The target was the bacterial large ribosomal subunit protein uL13: MKTFSLKNSEVSRDWVVFDASDKILGRFATKIADKLRGKDKPTFTPHVDGGDFVVVINADKVKVTGNKAEQKKYYKHSLYPGGLKEKSYKEVLESTPERIIENAVKGMLPKNKLGKSIIKKLKVYSGSEHPHESQNPSVWNPKI

The starting design was a 79-residue minibinder: GEHEALLYFLRAKDDYSDAEDPGASAEMKVFPYRTAIFYLNKALAAGGDPEILNNLKEFIEAKLAEAEAEDRRERHHHH

Backbone model:
Amino acid sequence: MKTFSLKNSEVSRDWVVFDASDKILGRFATKIADKLRGKDKPTFTPHVDGGDFVVVINADKVKVTGNKAEQKKYYKHSLYPGGLKEKSYKEVLESTPERIIENAVKGMLPKNKLGKSIIKKLKVYSGSEHPHESQNPSVWNPKI
Amino acid sequence: GEHEALLYFLRAKDDYSDAEDPGASAEMKVFPYRTAIFYLNKALAAGGDPEILNNLKEFIEAKLAEAEAEDRRERHHHH
Repeated sequence: MKTFSLKNSEVSRDWVVFDASDKILGRFATKIADKLRGKDKPTFTPHVDGGDFVVVINADKVKVTGNKAEQKKYYKHSLYPGGLKEKSYKEVLESTPERIIENAVKGMLPKNKLGKSIIKKLKVYSGSEHPHESQNPSVWNPKI
Repeated sequence: GEHEALLYFLRAKDDYSDAEDPGASAEMKVFPYRTAIFYLNKALAAGGDPEILNNLKEFIEAKLAEAEAEDRRERHHHH
């Protein structure tokens, strides 16, 4: 029995946009990971990055709970440039809603070179504005 | 303010770095280059140094144009 195996030259990707407003992070992160991996496609091939590009908007309006909610408060307190303060800026960056969503999705992807490639197809934005309109992303409303 | 501009600049650097990953296809470069430019524009609006930011933005715009052209050629072969 011959198993289908998608080749990189055969990959066709769509672009979708997901509105995170009032959505609970833990419920949608899995759906985004599956979309990025291409698990929704009949040609899904575990060793090939065959999934779609996902743009997330309104990340600043995502609903988070527990430790992640506390990380959002940390963001506004102190921003200051400098050497040791650059480390501080990187810590602030990790508490932003964009990074929180990205890290949640990354945690549901393979911990290898393939997963590193897959996560790069996810871009998350705090407002409704994003630079990908020329790709004509379709509105994506997965059942959550 | 200058703190917000620095934060946007650091985000732009992260996305630029993603586009420069060895082995990235033209299609995979377009996405992060556009995001990097988006954040450079945010840094400018927040009051960042326009000489430094515009020079970097022009550099990345040239790279984006190259990636877009290569991506168009690759899509043409698939059709």

The site spanned target helices, strands and loops. Binder helix 1 lay against target Y89, V92 and L93, and its acidic residues paired with target R99 and K123. Binder helix 2 covered target W15, F53, Y125 and the loop around H132. All structures and outcomes here were computed rather than measured, so experiments might show otherwise. Each candidate was a mutation of the template, the best design up to that point.

## Candidate 1: M28→E

The model predicted that M28→E greatly weakened the interface. In helix 2, the methionine had rested against target F53 and K121, whereas the mutant could not be placed reliably. A carboxylate was probably a poor partner for an aromatic ring and a lysine's hydrocarbon stem.

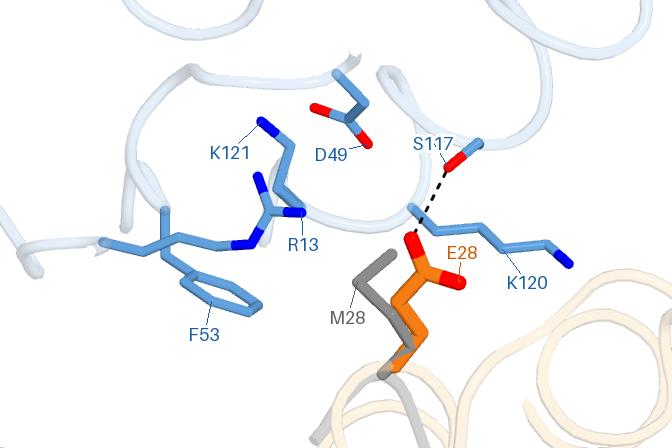
M28→E near target F53 and K121, with the old side chain gray, the new one orange and target residues blue. Here and below, any dashes link polar atoms that lie close in one sampled model; a bond that most other predictions lack is treated as absent in the text.

## Candidate 2: D14→E

Compared with the template, D14→E produced tighter predicted binding and was carried forward. Both acids formed a salt bridge from helix 1 to target R99. Glutamate's extra methylene may have allowed a more relaxed pairing.

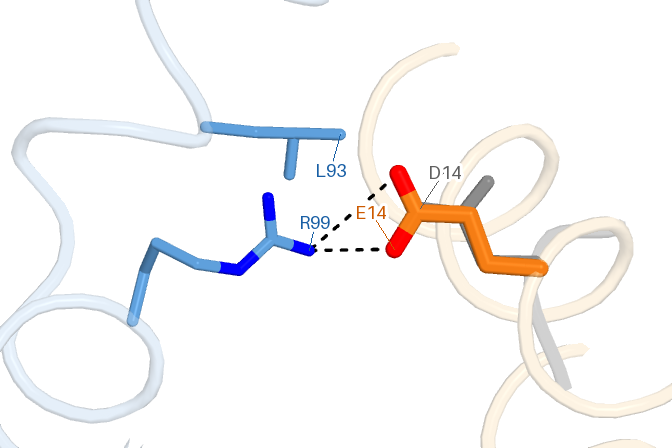
D14→E beside target L93 and R99.

## Candidate 3: M28→Q

M28→Q ranked worse in the predictions and was dropped. Glutamine gave up the packing against target F53 and K121 and only grazed target R13, D49 and S117. Binder E27, F31 and R34 also lost contacts, although binder Y39 gained packing against target Y125. Since a neutral amide also did harm, position 28 appeared to need nonpolar character.

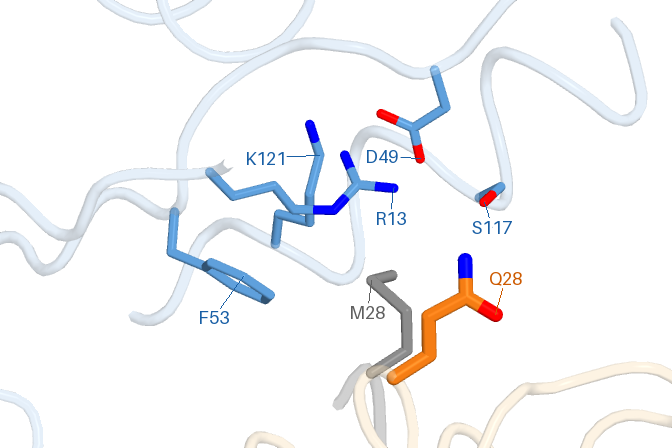
M28→Q with target R13, D49, F53, S117 and K121.

## Candidate 4: T35→S

When T35→S was introduced, the modelled complex was tighter, and this became the template. Serine kept the packing against target K123 and the hydrogen bond to target Y125, but lost the packing against that ring and the hydrogen bond to target H132. Binder Y39 gained contact with target Y125. Removing a methyl group may have let helix 2 settle more comfortably.

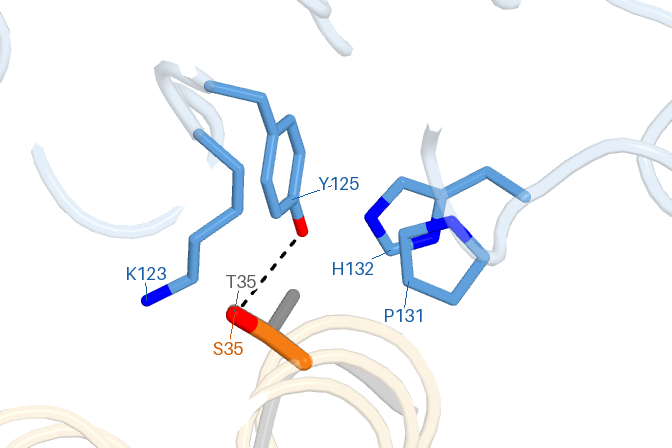
T35→S among target K123, Y125 and H132.

## Candidate 5: F38→E

The computed interface for F38→E was far worse than the template's. The helix 2 phenylalanine had lain against target Y125, E129 and P131, and without it no dependable binding geometry emerged. Glutamate probably sacrificed ring packing while bringing a like charge near target E129.

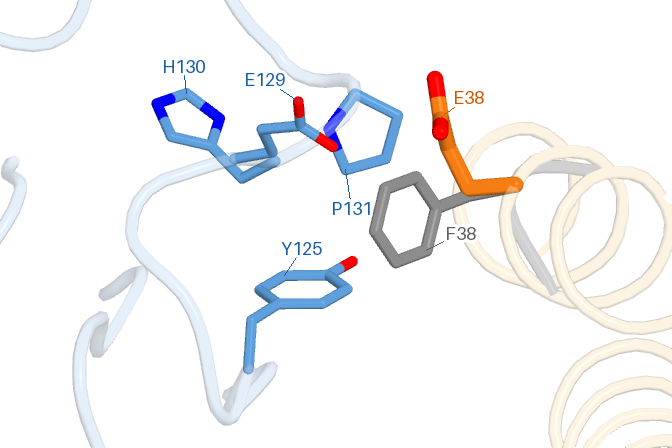
F38→E laid onto the template's pose, near target Y125, E129 and P131.

## Candidate 6: H3→G

The model indicated that H3→G left binding about as strong, so the template stood. Near the start of helix 1, histidine had touched target L84 and Y89 and hydrogen-bonded to the latter. Glycine merely brushed that tyrosine, suggesting that these interactions contributed little.

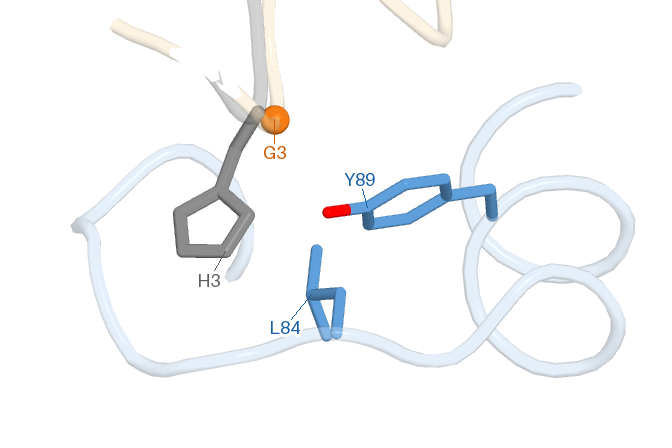
H3→G beside target L84 and Y89.

## Candidate 7: S35→F

S35→F produced far looser predicted binding than the template. Serine had fitted against target K123 and hydrogen-bonded to target Y125, but the mutant had no trustworthy placement. Phenylalanine lacked the hydroxyl and was probably too large for the space.

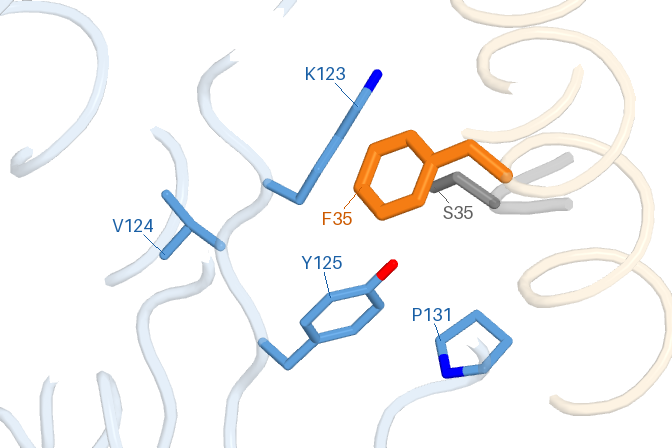
S35→F with target K123, V124, Y125 and P131.

## Candidate 8: R34→T

R34→T was predicted to be roughly equivalent to the template and was not kept. Threonine preserved this helix 2 position's contact with target P131, lost the hydrogen bond to target S134 and added packing against target H132. Either the changes balanced or neither mattered much.

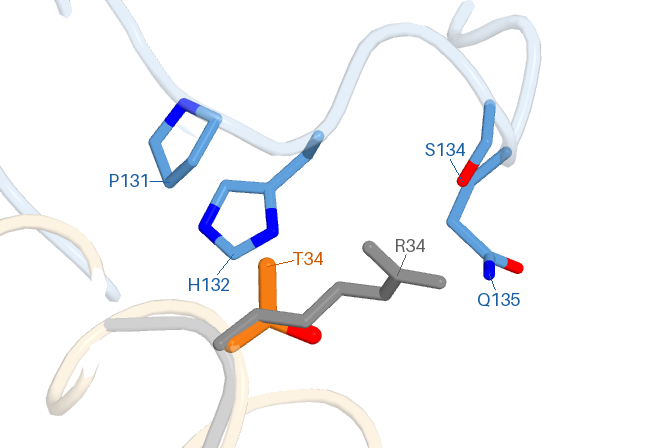
R34→T near target P131, H132 and S134.

## Candidate 9: H3→I

With H3→I, the modelled complex was about as tight, and histidine stayed. Isoleucine packed against target L79 as well as L84 and Y89, but could not form the hydrogen bond. Extra nonpolar contact brought no evident net benefit.

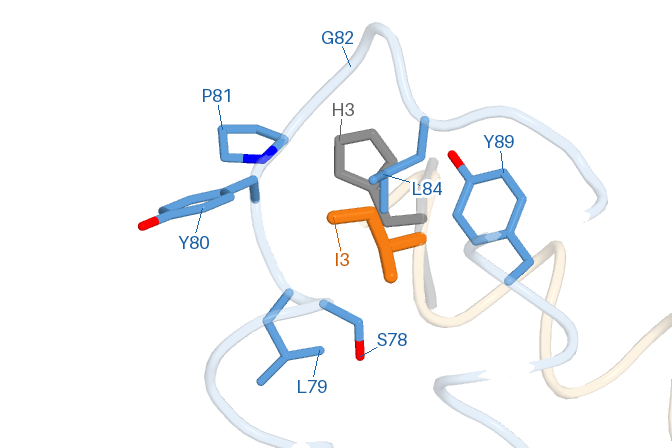
H3→I among target L79, L84 and Y89.

## Candidate 10: F31→M

The computed interface for F31→M was better than the template's, and the mutation was adopted. From helix 2, methionine still reached target W15, F53, K121, L122, K123 and H132, though no longer V55 or K120. The contacts alone did not explain the gain, but a flexible chain may have fitted more easily than a rigid ring.

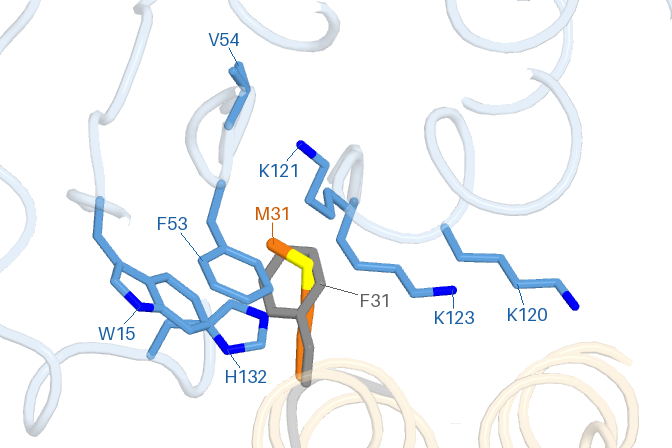
F31→M with target W15, F53, K121, K123 and H132.

## Candidate 11: H3→L

According to the model, H3→L left binding essentially unchanged, and it was set aside. Leucine retained packing against target Y89 but lost the hydrogen bond and the contact with target L84. As with glycine and isoleucine, position 3 seemed permissive.

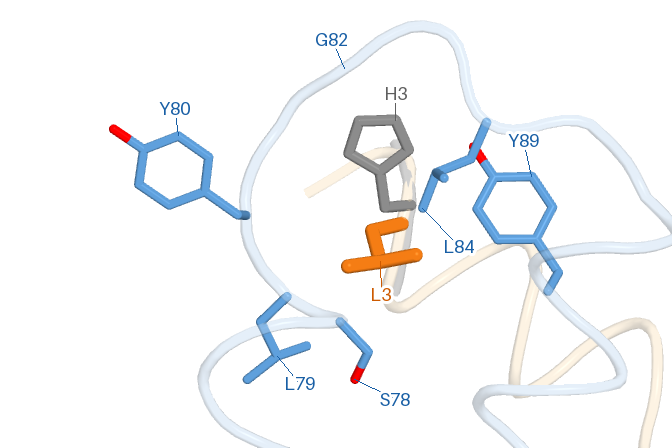
H3→L near target L79, L84 and Y89.

## Candidate 12: M31→R

Relative to the template, M31→R gave much looser predicted binding. Methionine had nestled among target W15, F53, L122 and their neighbours, whereas arginine yielded no convincing complex. Its charge was probably costly to bury, especially beside target K121 and K123.

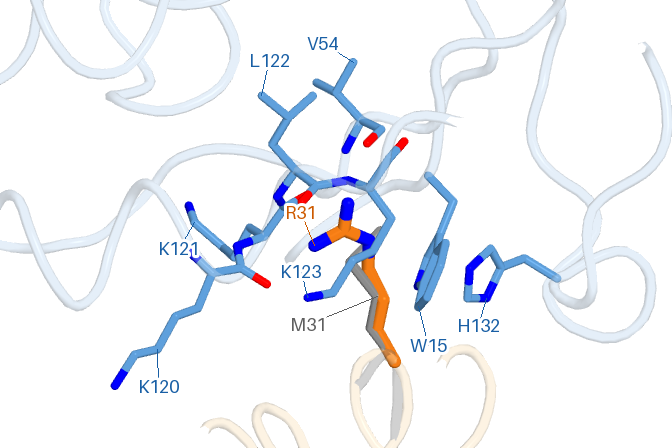
M31→R laid onto the template's pose, among target W15, K121, L122 and K123.

## Candidate 13: S35→F

S35→F, now on the template containing M31, again ranked far worse in the predictions. Serine's fit against target K123 and Y125 gave way to an uncertain arrangement. The more flexible residue a helical turn away had apparently made no room for a ring.

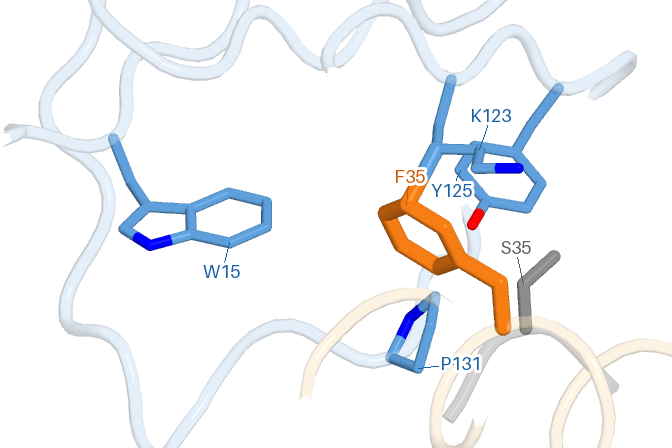
S35→F beside target W15, K123, Y125 and P131.

## Candidate 14: L6→W

When L6→W was introduced, predicted binding was little different, and leucine was retained. Both side chains leaned from helix 1 onto target Y89. Neither the larger surface nor a new contact between binder H78 and target S9 gave a clear advantage.

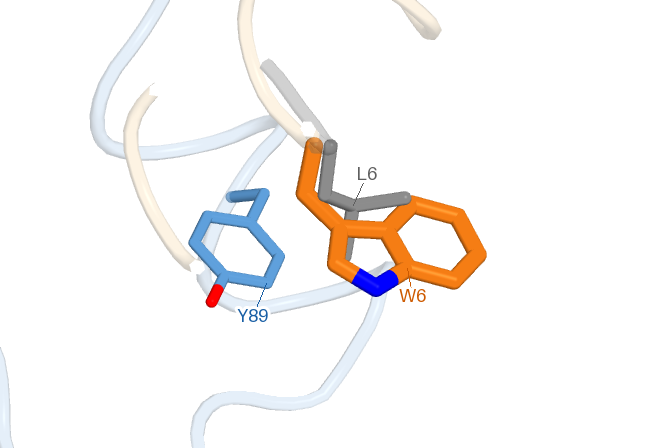
L6→W against target Y89.

## Candidate 15: L6→I

The computed interface for L6→I was about equal to the template's, so the mutation was not adopted. Isoleucine also met target Y89, suggesting that nonpolar side chains of several shapes could serve here.

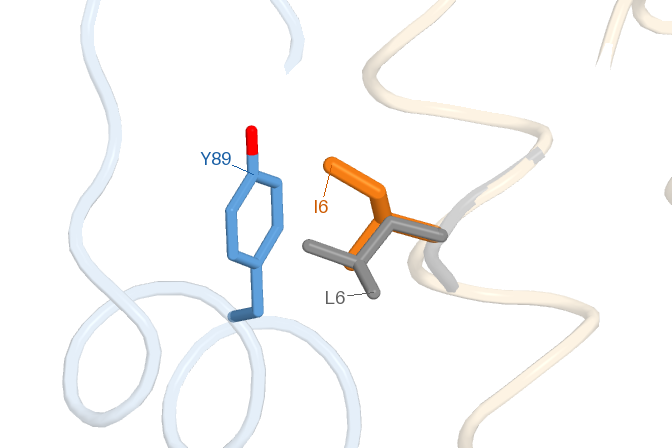
L6→I against target Y89.

## Candidate 16: L7→M

The model predicted that L7→M left the interface intact but unimproved, and the template remained. Like leucine, methionine covered target Y89, V92 and L93 from helix 1, consistent with an exchange of similarly sized hydrophobic residues.

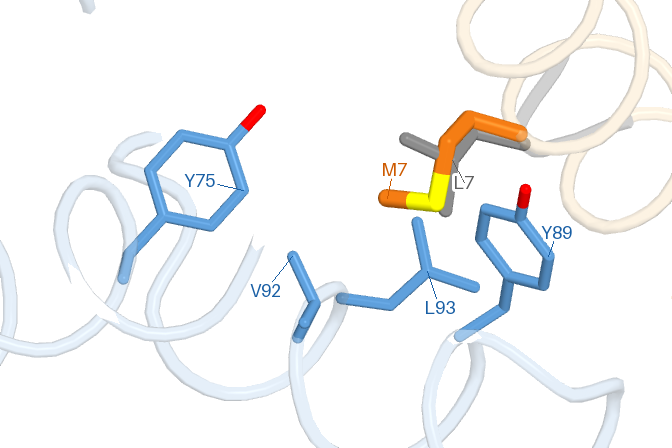
L7→M with target Y89, V92 and L93.

## The resulting design

The best design carried D14→E/F31→M/T35→S and had a confidently modelled interface, predicted to be far better than that of the start. Its sequence was: GEHEALLYFLRAKEDYSDAEDPGASAEMKVMPYRSAIFYLNKALAAGGDPEILNNLKEFIEAKLAEAEAEDRRERHHHH

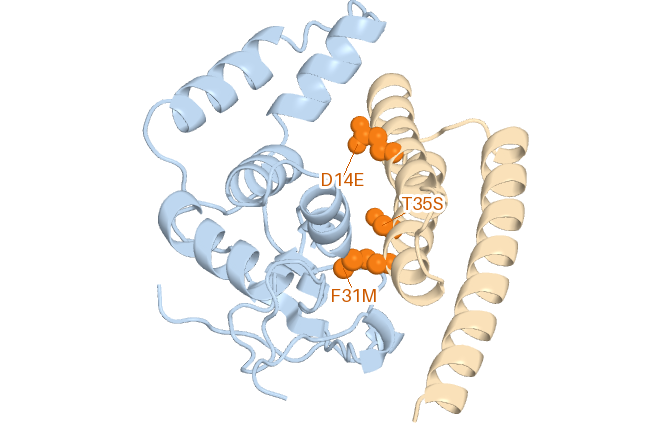
The whole final complex, with the target pale blue, the binder pale orange and the side chains from D14→E/F31→M/T35→S as orange spheres.

## What the target wanted from a binder

The predictions placed the most sensitive positions on binder helix 2. They favored methionine at 28, against target F53 and K121, and methionine over phenylalanine at 31, beside target W15. At 35 they preferred a small hydroxyl side chain directed at target Y125, with serine ahead of threonine. At 38 they favored keeping phenylalanine against target Y125 and P131, although only glutamate was tried in its place.

On binder helix 1, the predictions favored glutamate over aspartate at 14, opposite target R99. Binder D15, D18, D21, E27 and K42 also formed salt bridges, but their importance was untested. Binder positions 3, 6 and 7, like 34 on helix 2, tolerated the replacements tried without improving.

The changes to avoid, by these predictions, were polar or charged residues in the nonpolar contacts of helix 2 (glutamate or glutamine at 28, arginine at 31, glutamate at 38) and a bulky ring at 35.